# A minibinder against a maltogenic amylase C-terminal domain-containing protein

The target was a maltogenic amylase C-terminal domain-containing protein from a Gemmatimonadota bacterium, and the sequence used may represent just one domain. Its site consisted of several β-strands and their adjoining loops. The 92-residue starting binder paired its own strands with the target's and laid helices over the neighbouring surface. All structures and binding effects described here came from computation, not experiment.

Target sequence: MAYLRQAGEQTVLVLANLGDRRLSRVRLSSEESVLPAGRYAARSLLGGRSPAALRVDAGGRISGWVPLPALEPFETHIIELPTTR

Starting binder: QRLRRRVLATNRPLIAELPDGRVISPAENAAGYANGPPPPVRPYVLPEPTWVDDLSDPRAILEDEIEIIEENEFGERALRAARRLLRELDRQ

Each step made one swap in the binder and was compared with the parent sequence, meaning the strongest design up to that point.

## The loop beside target Y3

Step 1, L46K, left predicted binding about the same, and the parent sequence was retained. The leucine, in a binder loop, had rested against target Y3, whereas lysine found no lasting partner. Elsewhere, binder N11 gained a hydrogen bond to target R5 and the backbone of binder L55 lost one. The leucine's contact with Y3 therefore seemed dispensable.

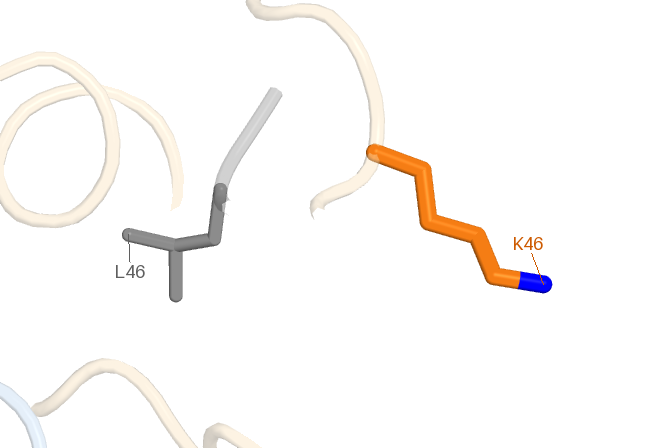
L46K is shown with the old binder overlaid on the new pose, old side chain gray and new orange; target residues, blue in these close-ups, are too distant to be drawn here. These views use one predicted model apiece and draw its polar contacts as dashes; the text follows the consensus of the predictions, so the two can differ.

## The surface around target R5

In step 2, A9L improved predicted binding and was carried into the parent sequence. The alanine, on the binder's first strand, had only grazed target Q6 and A7. Leucine reached target R5, and binder L14 also picked up target I62. Arginine has a hydrocarbon stem beneath its charged tip, and covering that stem may have supplied the benefit.

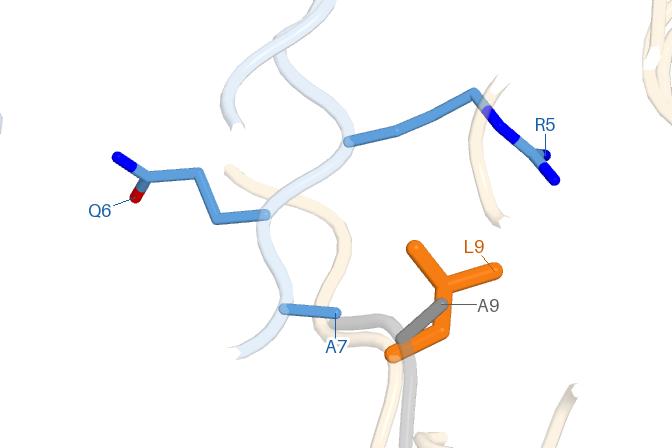
A9L is shown with target R5, Q6 and A7.

Predicted binding was essentially unchanged by I61V in step 3, so isoleucine stayed. From the binder's second helix, both side chains lay against target R5, V14 and I78. Valine is also branched and nonpolar, and the carbon it lacks apparently mattered little to this patch.

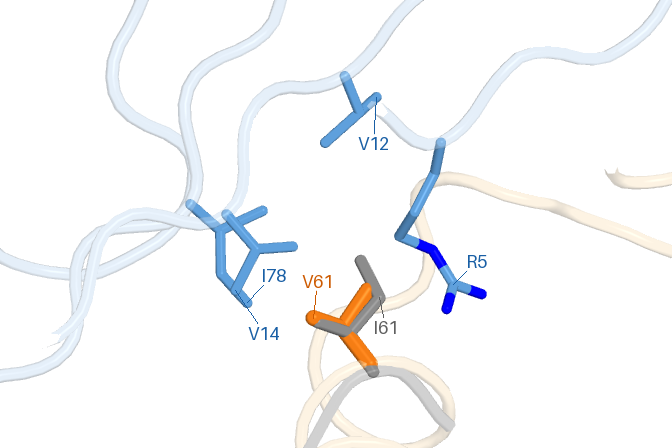
I61V is shown with target R5, V12, V14 and I78.

Step 4 tried L9Q, which made no real difference to predicted binding and was not kept. Glutamine preserved the leucine's contact with target R5, added a hydrogen bond to it and touched target A7. Binder T10 and R12, however, each lost a hydrogen bond to target Q6. These changes may have offset one another, and an uncharged polar residue of similar size served about as well as leucine.

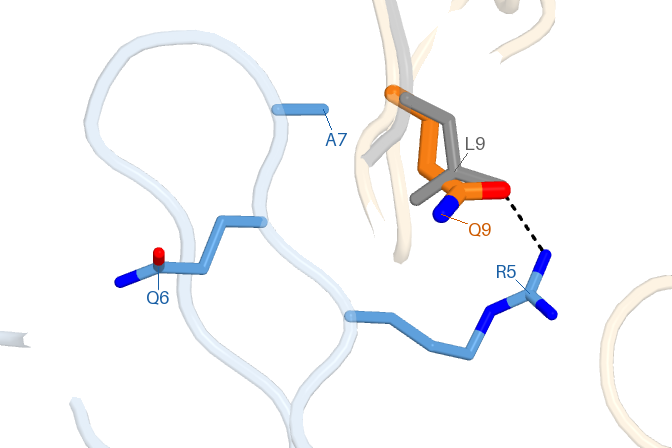
L9Q is shown with target R5, Q6 and A7.

## The second helix and the loops before it

P58F, in step 5, was predicted to impair binding and was dropped. The proline in the binder's second helix had made only glancing contact with target L45 and I78. Phenylalanine settled against L45, but hydrogen bonds from binder T10 to the backbone of target Q6, and from the binder L55 backbone to target R5, disappeared. The larger ring, or the loss of proline's rigidity, may have disturbed the fit nearby.

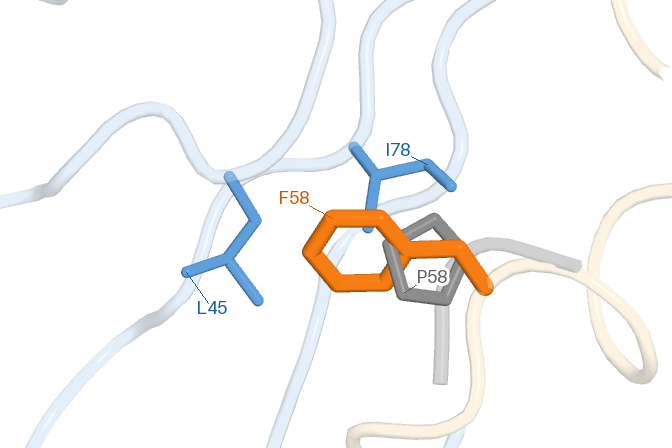
P58F is shown with target L45 and I78.

Step 6, L46P, reduced predicted binding, and leucine remained. Proline gave up the loop's contact with target Y3, while binder L14 lost target I62 and binder T10 lost its bond to the Q6 backbone. Lysine had also given up Y3 without a penalty, so proline's restriction of the loop backbone was the likelier cause.

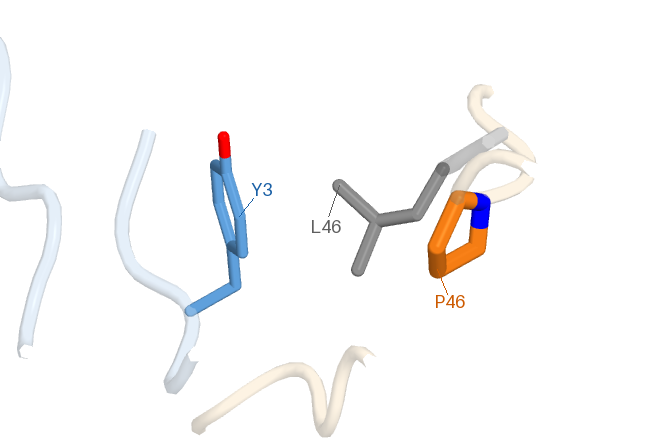
L46P is shown with target Y3.

With L55I in step 7, predicted binding improved, and the swap joined A9L in the parent sequence. This binder loop residue kept its backbone hydrogen bond to target R5 and its contacts with target A7, Q10 and V12, while its packing moved from R5 to Q6. Isoleucine branches closer to the backbone than leucine and may have fitted this surface better, although so small a change in contacts did not clearly explain the gain.

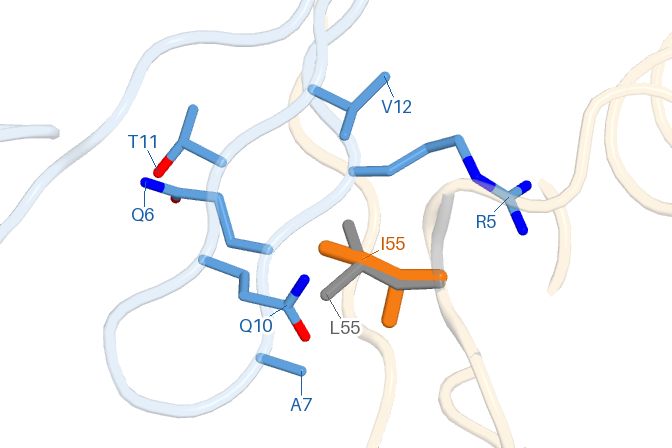
L55I is shown with target R5, Q6, A7, Q10, T11 and V12.

## The patch around target A2

Step 8, L14G, was predicted to diminish binding and was rejected. The leucine, in the loop between the binder's first two strands, had made a main-chain hydrogen bond with target A2 and nestled among target A2, L4, L28, S30 and I62. Glycine held none of these contacts, and the binder adopted a different pose. Removing the side chain and loosening the backbone probably took away an anchor.

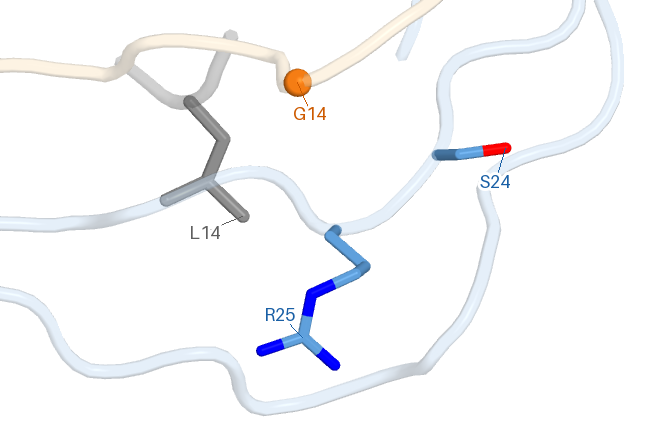
L14G is shown with target S24 and R25, with the old binder overlaid on the new pose.

A16M was predicted to boost binding in step 9 and became part of the parent sequence. On the binder's second strand, alanine had scarcely reached target V26, R27 and L28. Methionine lay against target M1, A2 and V26, so its long, flexible, nonpolar side chain plausibly filled space that alanine had left open. Binder P26 also met target M1, and binder N29 gained hydrogen bonds to target N17 and the backbone of target L18.

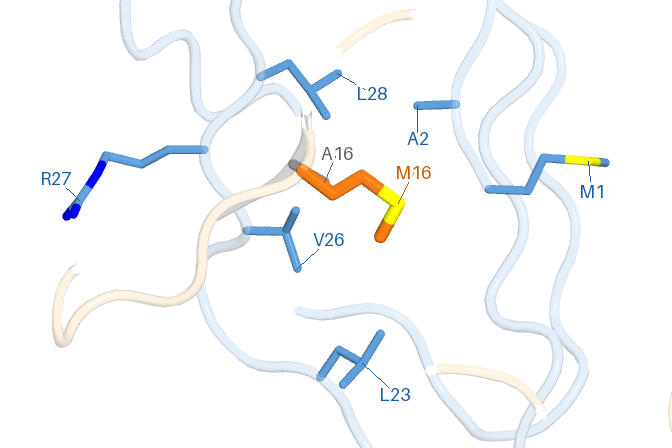
A16M is shown with target M1, A2, L23, V26, R27 and L28.

## The edge at target L18

In step 10, F74E left predicted binding roughly where it was and was not adopted. Glutamate touched target L18 from this binder loop, just as phenylalanine had. Binder M16 gained target L15 and L28, while binder N29 lost its recently formed hydrogen bonds. Tolerance of so different a side chain suggested a partly exposed position with no need for an aromatic ring.

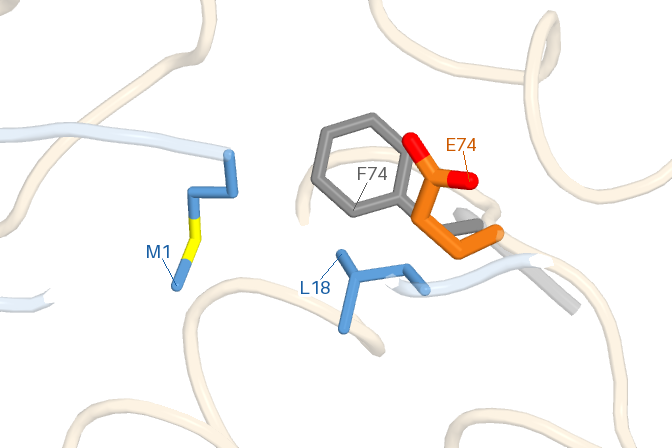
F74E is shown with target M1 and L18.

## The first strand

Predicted binding was sharply reduced by L9F in step 11, so leucine stayed. Phenylalanine still lay against target R5, but binder T10 lost its bond to the backbone of target Q6, binder L14 lost target I62, and binder P26 lost target M1. These losses did not readily account for so large a drop. One inference was that a broad, rigid ring fitted poorly where the smaller leucine and glutamine had been accommodated.

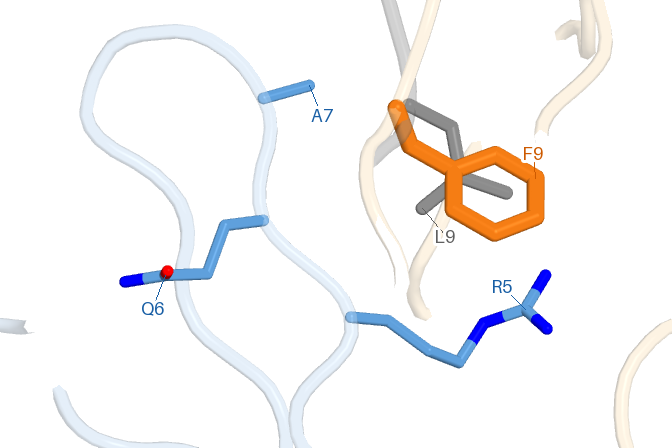
L9F is shown with target R5, Q6 and A7.

Step 12 made the neighbouring swap L8F, with predicted binding about unchanged and the parent sequence retained. Both leucine and phenylalanine merely skimmed target Q6 and A7. Successive side chains on a strand point to opposite faces, which may explain why position 8 accepted a ring that position 9 did not.

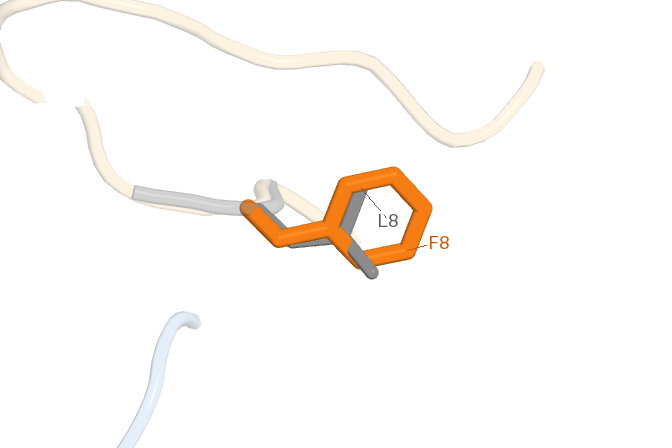
L8F is shown with no target residue near enough to be drawn.

## The helix over target T76

E65F, in step 13, was predicted to impair binding and was discarded. The glutamate in the binder's second helix had touched target M1 and T76 and formed a hydrogen bond with T76. Phenylalanine extended the contact to target V14 and A16 but could not make that bond. Binder I55 also lost its backbone bond to target R5, and binder T10 its bond to the Q6 backbone. The extra nonpolar contact apparently did not repay the lost polar interactions.

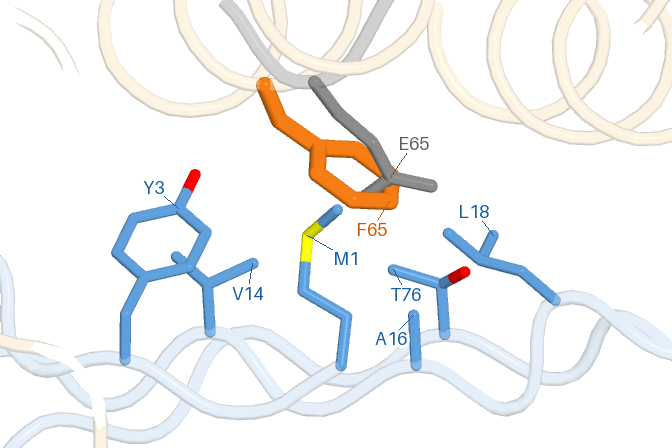
E65F is shown with target M1, Y3, V14, A16, L18 and T76.

## The loops flanking the second strand

Step 14, P19A, had no appreciable effect on predicted binding, and proline was kept. In the binder loop after the second strand, proline had leaned on target R25, whereas alanine only brushed target S24 and R25. Neither that contact nor the ring's stiffness seemed to contribute much.

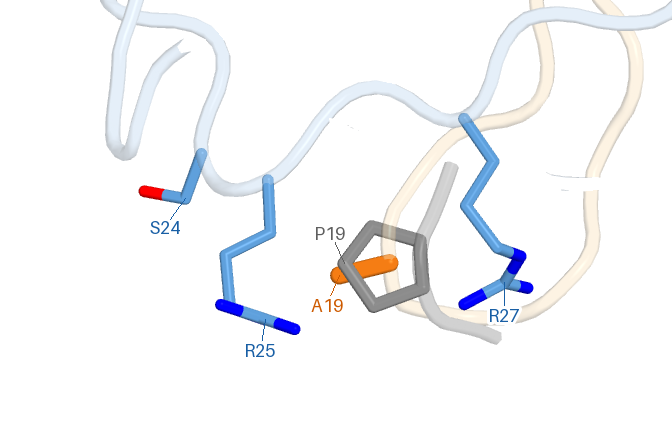
P19A is shown with target S24, R25 and R27.

In step 15, L14K was predicted to diminish binding severely and was rejected. Lysine kept neither the leucine's main-chain bond with target A2 nor its contacts with target A2, L4, L28, S30 and I62. The pose shifted, binder T10 lost its hydrogen bonds with target Q6, and binder N11 left target Y3. A charge is costly to bury among mostly nonpolar residues, and together with the glycine result this pointed to a need for hydrophobic bulk at position 14.

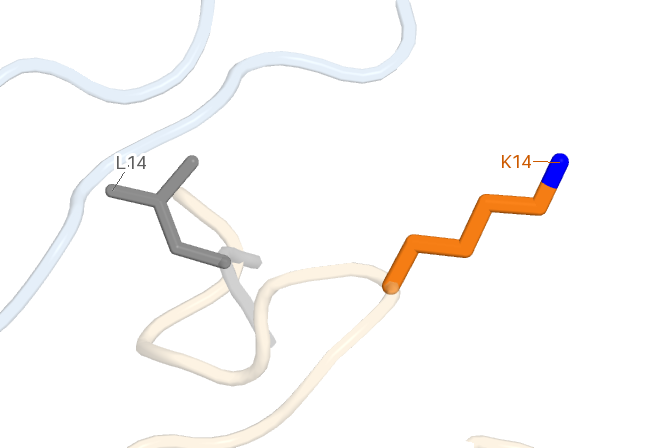
L14K is shown with the old binder overlaid on the new pose and no target residue near enough to be drawn.

## Either side of target R5

Step 16, L9R, greatly reduced predicted binding and was not kept. Like leucine, arginine touched target R5, but it brought a positive charge close to that residue's own. Binder P19, P26 and N29 also lost interactions with target R25, M1 and N17, respectively. Repulsion was a likely cause, although the phenylalanine result suggested that size could have contributed too.

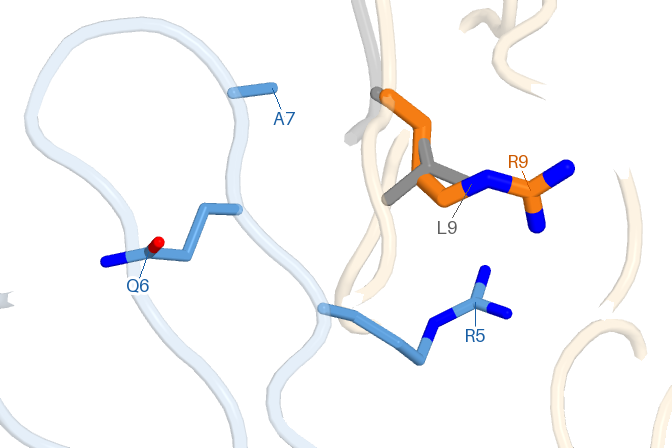
L9R is shown with target R5, Q6 and A7.

Step 17 repeated I61V on the updated parent sequence, and predicted binding was again about unchanged, so isoleucine stayed. Valine preserved the helix's contacts with target R5, V14 and I78. Agreement across two backgrounds supported the view that either branched residue suited this patch.

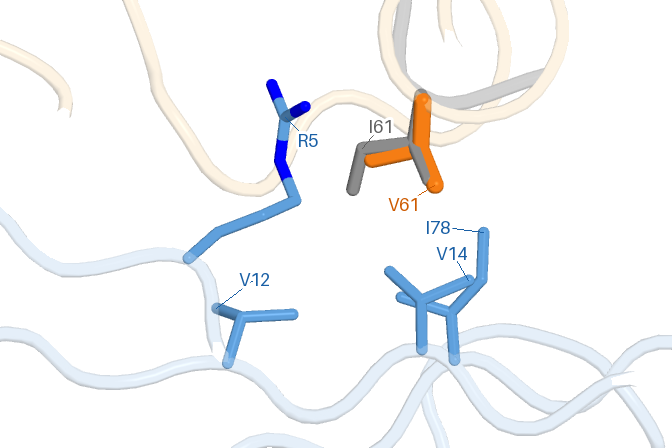
I61V is shown with target R5, V12, V14 and I78.

## What this target wants from a binder

The best design overall carried A9L, L55I and A16M. Its predicted binding was much improved over the start, and its interface was modelled with confidence.

Final binder: QRLRRRVLLTNRPLIMELPDGRVISPAENAAGYANGPPPPVRPYVLPEPTWVDDISDPRAILEDEIEIIEENEFGERALRAARRLLRELDRQ

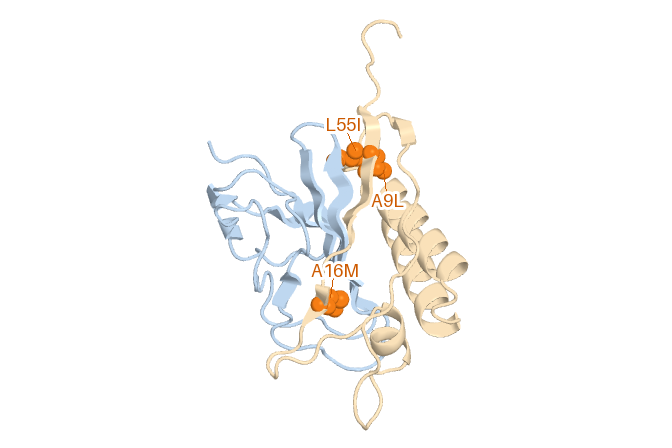
The whole final complex is shown with the target in pale blue, the binder in pale orange and the side chains that differ from the start as orange spheres.

The modelled interface rested on main-chain pairing of binder T10, R12 and L14 with target Q6, L4 and A2, and of binder I15 and E17 with target S29 and R27. Salt bridges joined binder D64 to target R5 and binder R77 to target D20, though no swap tested them.

Within that frame, the predictions favored leucine at binder position 14 as a hydrophobic anchor, and methionine at 16 to reach target M1, A2 and V26. They favored a medium-sized, uncharged residue at 9 beside target R5, either leucine or glutamine. Isoleucine was preferred to leucine at 55, glutamate served at 65 as a hydrogen-bond partner for target T76, and isoleucine or valine suited 61. Binder positions 8, 19 and 74 each tolerated the one substitution tried.

The predictions argued most strongly against lysine at binder position 14 and phenylalanine or arginine at 9. They also disfavored glycine at 14, proline at 46, and phenylalanine at 58 or 65, where touching more of the target came with weaker predicted binding.